# Fitting a minibinder to a cupin barrel

A methionine side chain reaches out from a strand of the target, a Cupin 2 barrel domain protein from Acetobacter, into a site of nonpolar patches, acidic residues and polar loops. A 66-residue minibinder meets this site mainly through its third helix. All structures and outcomes here are computed predictions, untested by experiment.

Target sequence: MLHYNLEQVAATLSVLHLNQQTDDFASKSMTTLFAFGQHNIGMVRFEGSTPWEEHPHDEFLLVVEGQTTVVLKKDEEELTLVGKKGDVLFVPGGSWHRQETQGPVALLYITDKSGTQHTAKTPA

Starting binder: MTREEKIKELLSKLSPKNRKRAEKVLKLMSSKDPIKGYAGLEISGWVWANMNPEEQEVFEELKKLV

A model of the two together, with the target as the first chain:
């Protein structure tokens, strides 16, 4: 039987520092836990500002450690959500989104298996 | 055995389709540009999820090498 403690898993991950070059490998900052139905469950640990992203599927994020601000953009409307430890952040498919962290954040993510190439470029 | 030789050996255990997917992820994850590394993390989950259990084990070993 597989068992995970999310805080213990987070402690094994290196922090990917998005605002600076690094000699560390990004693979040390994430781990895949398991698949469940058509979804992939894993964890990632990072700090800084992500690029803008858009994908066709919903994305579930659980904040295991730290704090992140998620900015969602659809058409010309923006929504800002702040996620702290224990919070769930739901990102609807078809939305542009980015994150800005307050120090390192560790997230459990749940994403769809089918959307491999929809990492989006920065919107204009 | 060198790191590159071990990577080639592990890649040869993947189907041609999954080998191309794995190579793309590993190239992103090995970049000094952290934004490319982040993109690699996002893609790697989907690549892993579309592998059979034997290939998933190979892919996890590959990720340790980059």
């Amino acid at each position: 039987m597989l068992h995970y403690n999310l805080e213990q898993v987070a402690a094994t991950l290196s922090v990917l520092h998005l605002n600076q070059q690094t000699d560390d490998f990004a693979s040390k900052s994430m781990t895949t836990l398991f698949a469940f139905g058509q979804h992939n469950i894993g964890m990632v640990r990072f700090e800084g500002s992500t690029p803008w992203e858009e994908h066709p599927h919903d994305e579930f994020l659980l904040v295991v450690e730290g704090q992140t601000t998620v900015v969602l953009k659809k058409d010309e409307e923006e929504l800002t959500l702040v996620g702290k430890k224990g919070d769930v952040l739901f990102v609807p498919g078809g939305s542009w989104h980015r994150q800005e962290t307050q120090g390192p954040v560790a997230l459990l993510y749940i994403t769809d298996k089918s959307g491999t190439q929809h990492t989006a470029k920065t919107p204009a | 055995m060198t790191r590159e030789e071990k990577i080639k050996e592990l890649l040869s255990k993947l189907s041609p389709k999954n080998r191309k997917r794995a190579e793309k992820v590993l190239k992103l994850m090995s970049s000094k540009d952290p934004i490319k590394g982040y993109a690699g993390l996002e893609i790697s989950g989907w690549v892993w999820a579309n592998m059979n259990p034997e290939e998933q084990e190979v892919f996890e070993e590959l990720k340790k090498l980059v």

Each step makes one or more swaps in the working design, the best binder so far, and is judged against it. Swapped positions always belong to the binder.

## The target's strands and the loop around its K113

Problem 1. Binder K32 makes a backbone hydrogen bond with target T22, and binder W48 rests on target T32, F34 and A35. Does swapping K to R at position 32 and W to F at position 48 help or hurt?

Solution. It hurts badly in the prediction, and no reliable bound arrangement emerges. The smaller ring may cover the strand too poorly, but the swaps cannot be judged separately.

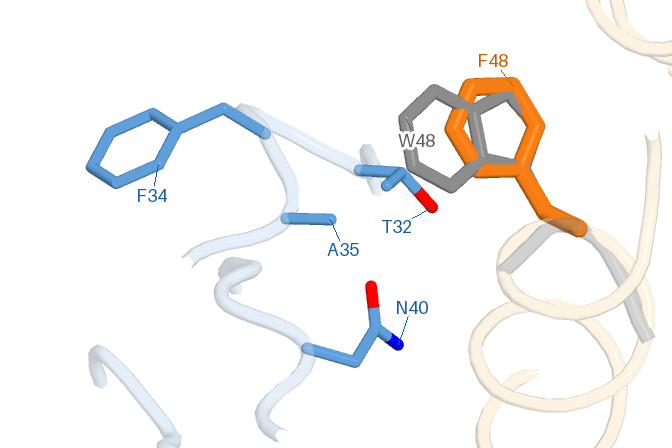
W to F at position 48, laid onto the earlier pose, with the old side chain gray, the new one orange and target T32, F34 and A35 blue. These views use one predicted model apiece and draw its polar contacts as dashes; some don't hold up in repeat predictions, and the text doesn't count them.

Problem 2. Binder W46 hydrogen-bonds to target T111 and leans on target T116. Would W to L at position 46 help or hurt the interaction?

Solution. Neither, really, as modelled. Leucine lies against target K113, G115 and Q117 instead, suggesting that the tryptophan's hydrogen bond is dispensable. The swap is not kept.

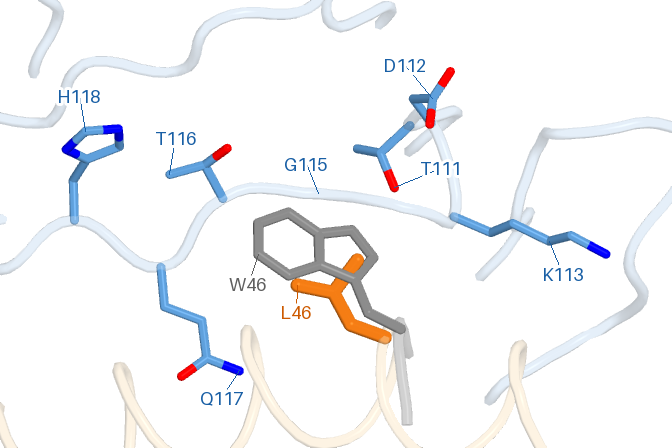
W to L at position 46, near target T111, K113, G115 and Q117.

## The patch around target M30

Problem 3. Binder M29, in the second helix, touches target S27 and M30 and shares a backbone hydrogen bond with target A26. Could M to L at position 29 boost affinity?

Solution. No, predicted binding stays level, and methionine remains. Leucine keeps the backbone bond and touches target A26 and S27, so another nonpolar side chain seems acceptable.

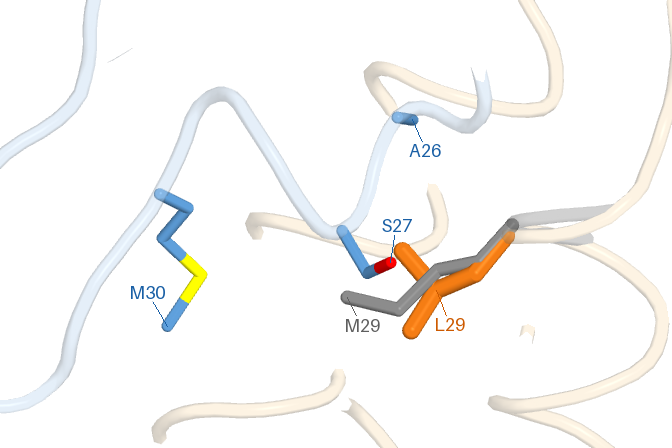
M to L at position 29, beside target A26, S27 and M30.

Problem 4. That same methionine still sits against target A26, S27 and M30. What is your verdict on M to R at position 29: a help, a hindrance or neither?

Solution. A severe hindrance to predicted binding, leaving the binder's placement uncertain. Since leucine is tolerated, the likely trouble is putting a charge into a partly nonpolar contact.

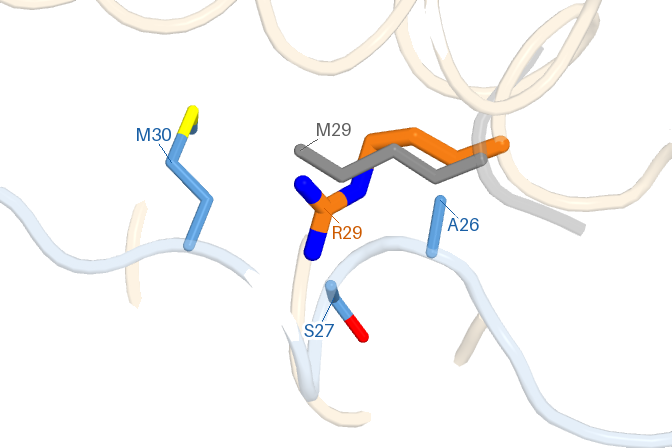
M to R at position 29, beside target A26, S27 and M30.

## The target loops flanking the third helix

Problem 5. Binder W46 still reaches target T111 and T116. Does W to A at position 46 make a better or a worse binder?

Solution. A better binder, by prediction, and the new working design. Alanine only grazes target N40, D112, K113 and G115. Elsewhere, binder M29 gains packing against target A26 and binder S44 against target M30, while binder G45 and A49 lose contacts with target N40. Removing bulk may let the helix settle in a way that leucine does not allow.

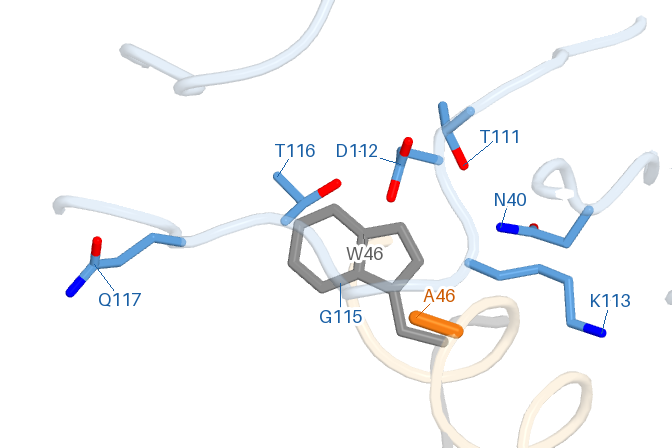
W to A at position 46, near target N40, T111, K113 and G115.

Problem 6. Binder G37 makes only faint contact with target L16 and A26. Could G to K at position 37 give a tighter hold?

Solution. Yes, a tighter hold is predicted, and the swap is carried forward. Lysine lies along target L16, T22 and A26 and hydrogen-bonds to the backbone of target D24. Its long chain probably fills a gap, outweighing the contacts that binder M29 and Y38 give up.

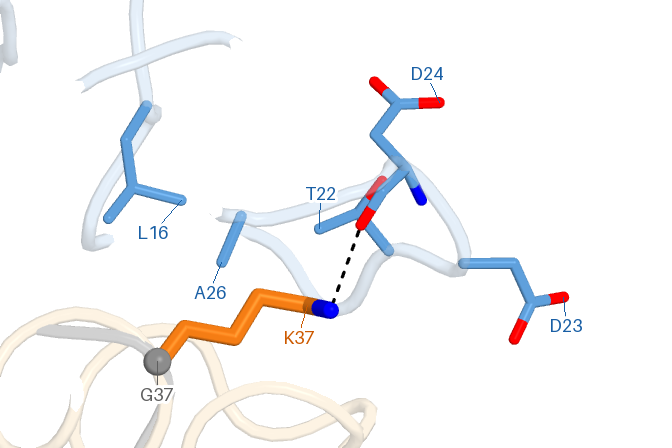
G to K at position 37, among target L16, T22, D24 and A26.

## Along the face of the third helix

Problem 7. Binder L41 presses on target A26 and M30, while binder E42 sits near the similarly charged target E53. Does L to N at position 41 with E to Q at position 42 help or hurt?

Solution. It hurts predicted binding greatly, and the complex cannot be modelled with confidence. A polar amide plausibly suits target M30 poorly, although the glutamine may share the blame.

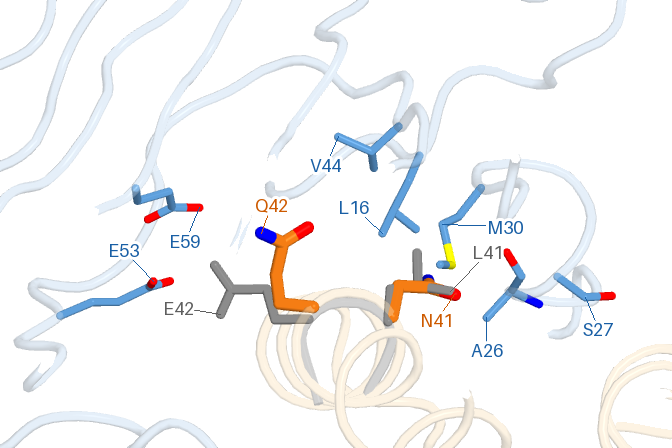
L to N at position 41 and E to Q at position 42, laid onto the earlier pose near target A26, M30 and E53.

Problem 8. Binder P34 touches target L18, Q20 and Q21, and binder A49 touches target N40 and K113. Would P to S at position 34 with A to S at position 49 help or hurt?

Solution. The pair is predicted to hurt. Binder S34 hydrogen-bonds to the backbone of target H17, N19 and Q20, and binder S49 to target N40 and K113. These bonds may not repay the cost of taking hydroxyl groups out of water, and neither swap is tested alone.

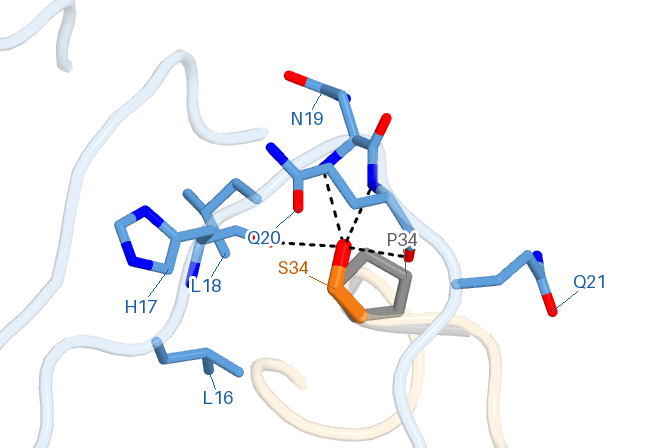
P to S at position 34, beside target H17, L18, N19 and Q20.

Problem 9. Binder P34 again rests on target L18, Q20 and Q21, while binder G45 scarcely meets target M30 and N40. Could P to Q at position 34 with G to N at position 45 boost affinity?

Solution. No, predicted binding falls sharply. Glutamine spreads over target L16, H17, L18 and Q20, and asparagine hydrogen-bonds to target Y109, but binder K37 loses its packing against target T22. Either the loss of proline's rigidity or crowding at position 45 could be responsible.

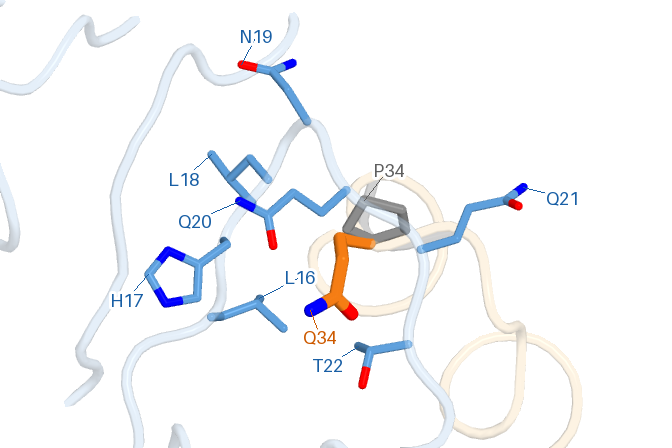
P to Q at position 34, beside target L16, H17, L18 and Q20.

## Around target F46, E53 and Q117

Problem 10. Binder Y38 nestles among target L16, L18, F46 and T50. Is Y to W at position 38 a help, a hindrance or neither?

Solution. Neither, really, in the prediction, so tyrosine stays. Tryptophan keeps those partners, adds target P51 and hydrogen-bonds to target E53. Either aromatic ring appears to cover this largely nonpolar patch adequately.

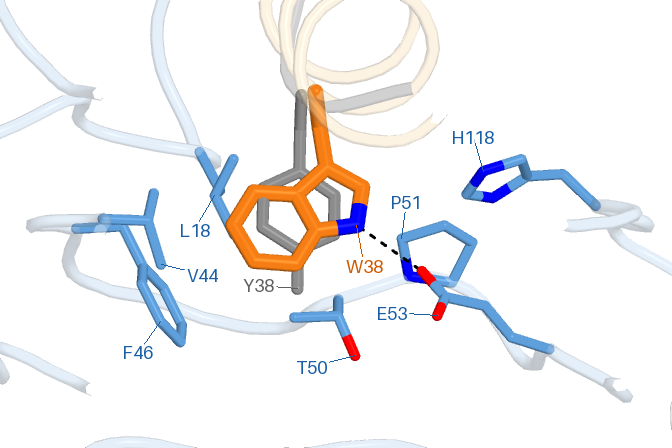
Y to W at position 38, among target L18, F46, T50, P51 and E53.

Problem 11. Binder K37 contacts target L16, T22, D24 and A26, and binder E42 remains near target E53. Does K to N at position 37 with E to Q at position 42 make a better or a worse binder?

Solution. A much worse binder, as computed, with no dependable placement on the target. Asparagine is probably too short to replace lysine. However, the glutamine also appears in step 7 and cannot be ruled out as a cause.

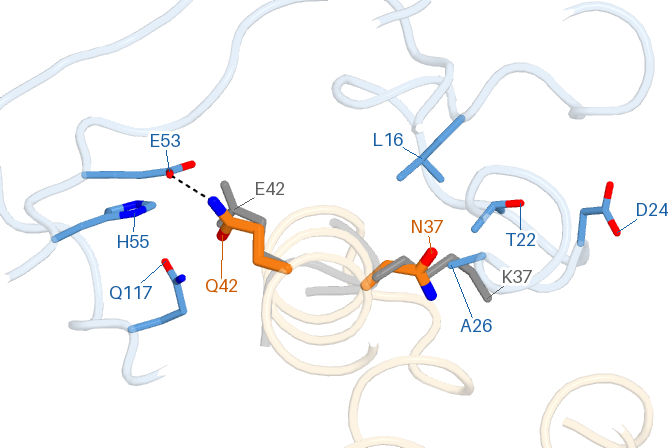
K to N at position 37 and E to Q at position 42, near target L16, T22, D24 and E53.

Problem 12. Binder I43 brushes target T116 and Q117, and binder E60, in the fourth helix, just reaches target T32. Could I to K at position 43 with E to D at position 60 tighten the hold?

Solution. No, the modelled hold stays similar, and neither swap is kept. Lysine skims target Q117 and aspartate finds no lasting partner. Binder E42 gains a hydrogen bond to target Q117, while binder W48 loses target A35. Both swapped positions seem peripheral.

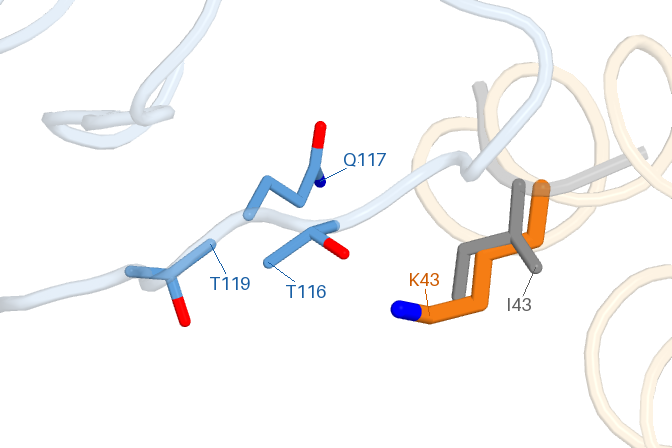
I to K at position 43, near target T116, Q117 and T119.

Problem 13. Binder A46 lightly touches target N40, D112, K113 and G115, and binder N50 hydrogen-bonds to the backbone of target K113. Does A to L at position 46 with N to Y at position 50 help or hurt?

Solution. It hurts predicted binding. Leucine only grazes target H57 and Q117, tyrosine makes no stable contact, and binder W48 slips off target T32 and F34. Added bulk, the lost hydrogen bond or both may unseat this end of the helix.

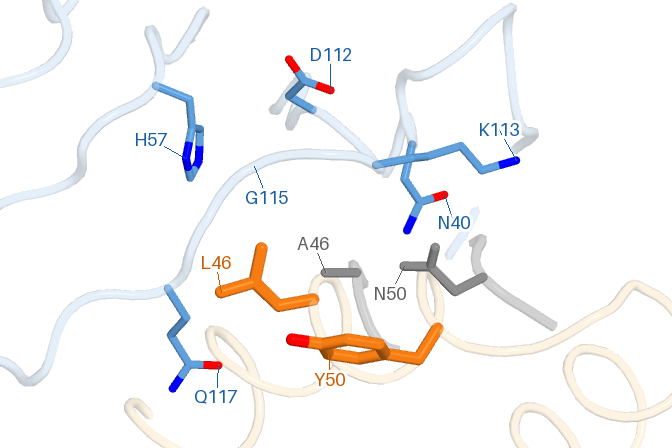
A to L at position 46 and N to Y at position 50, near target H57, K113 and Q117.

Problem 14. Binder E42 still places its negative charge near that of target E53. Would E to Y at position 42 help or hurt?

Solution. It is predicted to hurt a great deal. Yet tyrosine hydrogen-bonds to target H55 and E59 and lies against target H55 and H118, so the contacts do not explain the result. One possibility is that burying these polar groups under a large ring is costly.

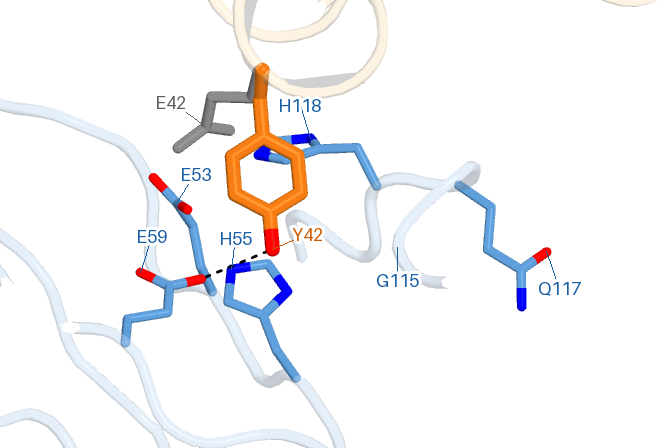
E to Y at position 42, among target E53, H55, E59 and H118.

## Target S27, M30 and V44

Problem 15. Binder L41 rests on target A26 and M30, and binder K63, in the fourth helix, hydrogen-bonds through its backbone to target S27. Could L to I at position 41 with K to L at position 63 boost affinity?

Solution. Yes, predicted binding improves, and both swaps enter the working design. Isoleucine touches target M30 and V44, while leucine keeps the backbone bond. Binder A46, V47 and N50 gain packing against target G115, T116 and K113, respectively. Isoleucine's branching may fit the nonpolar strands better, but the credit belongs to the pair.

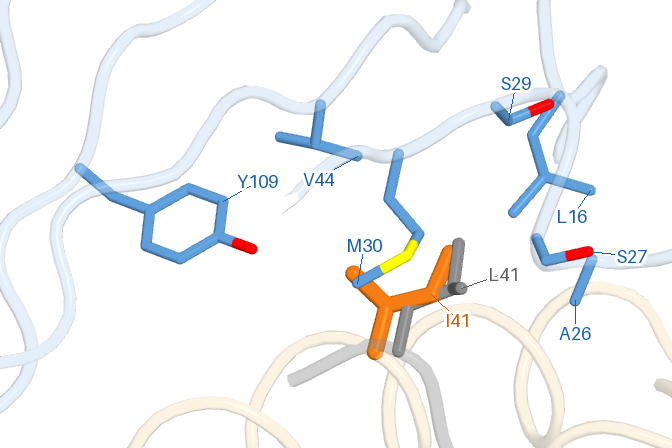
L to I at position 41, near target A26, M30 and V44.

Problem 16. Binder M29 lies against target A26, S27 and M30, and binder G45 hardly reaches target N40 and T111. What is your verdict on M to L at position 29 with G to M at position 45?

Solution. A hindrance to predicted binding. Leucine retains only target A26, while the new methionine pushes against target M30, G42 and M43. The leucine swap is neutral in step 3, so crowding at position 45 is the likelier cause, though the working design now differs.

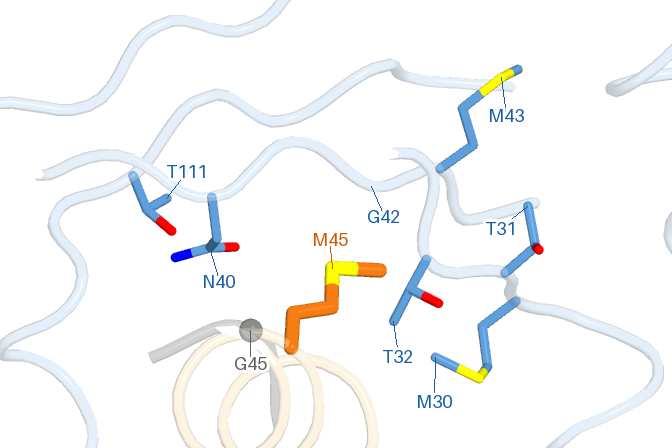
G to M at position 45, near target M30, N40, G42 and M43.

Problem 17. Binder Y38 now touches target L18, F46 and T50, and binder L65, in the fourth helix, skims target F25. Does Y to M at position 38 with L to I at position 65 make a better or a worse binder?

Solution. A worse binder, as modelled. Methionine meets target L18, V44 and F46 but not T50, and isoleucine still only skims target F25. Losing the aromatic ring is a plausible cause, consistent with tryptophan being tolerated, but it is not isolated here.

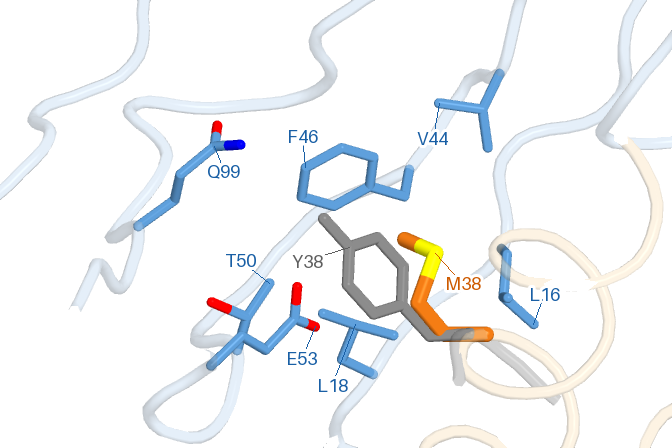
Y to M at position 38, among target L18, V44, F46 and T50.

Problem 18. Binder L63 holds target S27 through a backbone hydrogen bond. Could L to V at position 63 give a tighter hold?

Solution. No, the expected hold stays similar, and leucine remains. Valine keeps the bond and adds a contact with target M30. The bond persists with lysine, leucine and valine, which suggests that it depends little on the side chain.

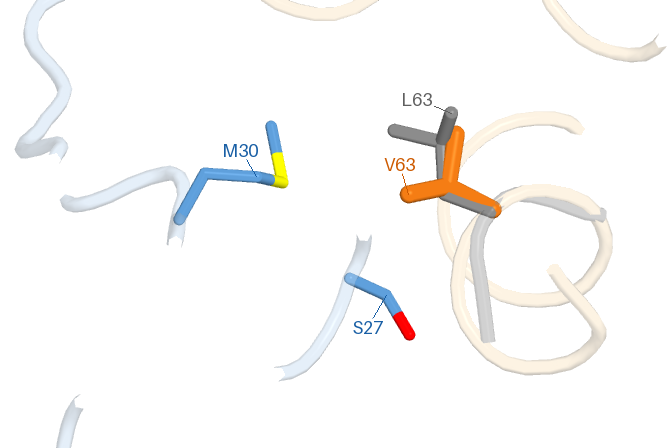
L to V at position 63, beside target S27 and M30.

## The whole interface

The best design comes from step 15 and is predicted to be far better than the start. It carries G to K at position 37, L to I at position 41, W to A at position 46 and K to L at position 63.

Final binder: MTREEKIKELLSKLSPKNRKRAEKVLKLMSSKDPIKKYAGIEISGAVWANMNPEEQEVFEELLKLV

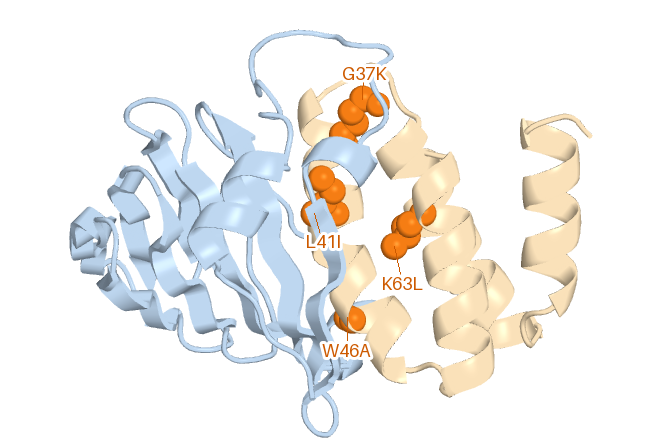
The final complex, with the target pale blue, the binder pale orange and the side chains that differ from the start as orange spheres.

The predictions favor a third helix with large and small side chains in particular places. On the binder, that means a long lysine at 37 reaching the backbone of target D24, an aromatic ring at 38 against target L18 and F46, and a branched nonpolar residue at 41 over target M30 and V44. Further along, they favor staying small, with glycine at 45 and alanine at 46.

Binder P34, W48, A49 and N50 also look worth keeping, although the evidence for them, as for positions 41 and 45, comes from paired swaps. Binder position 29 suits methionine or leucine, while 43, 60 and 63 appear more tolerant. The predictions argue against arginine at 29, tyrosine at 42 and trading a snug nonpolar fit for extra hydrogen bonds.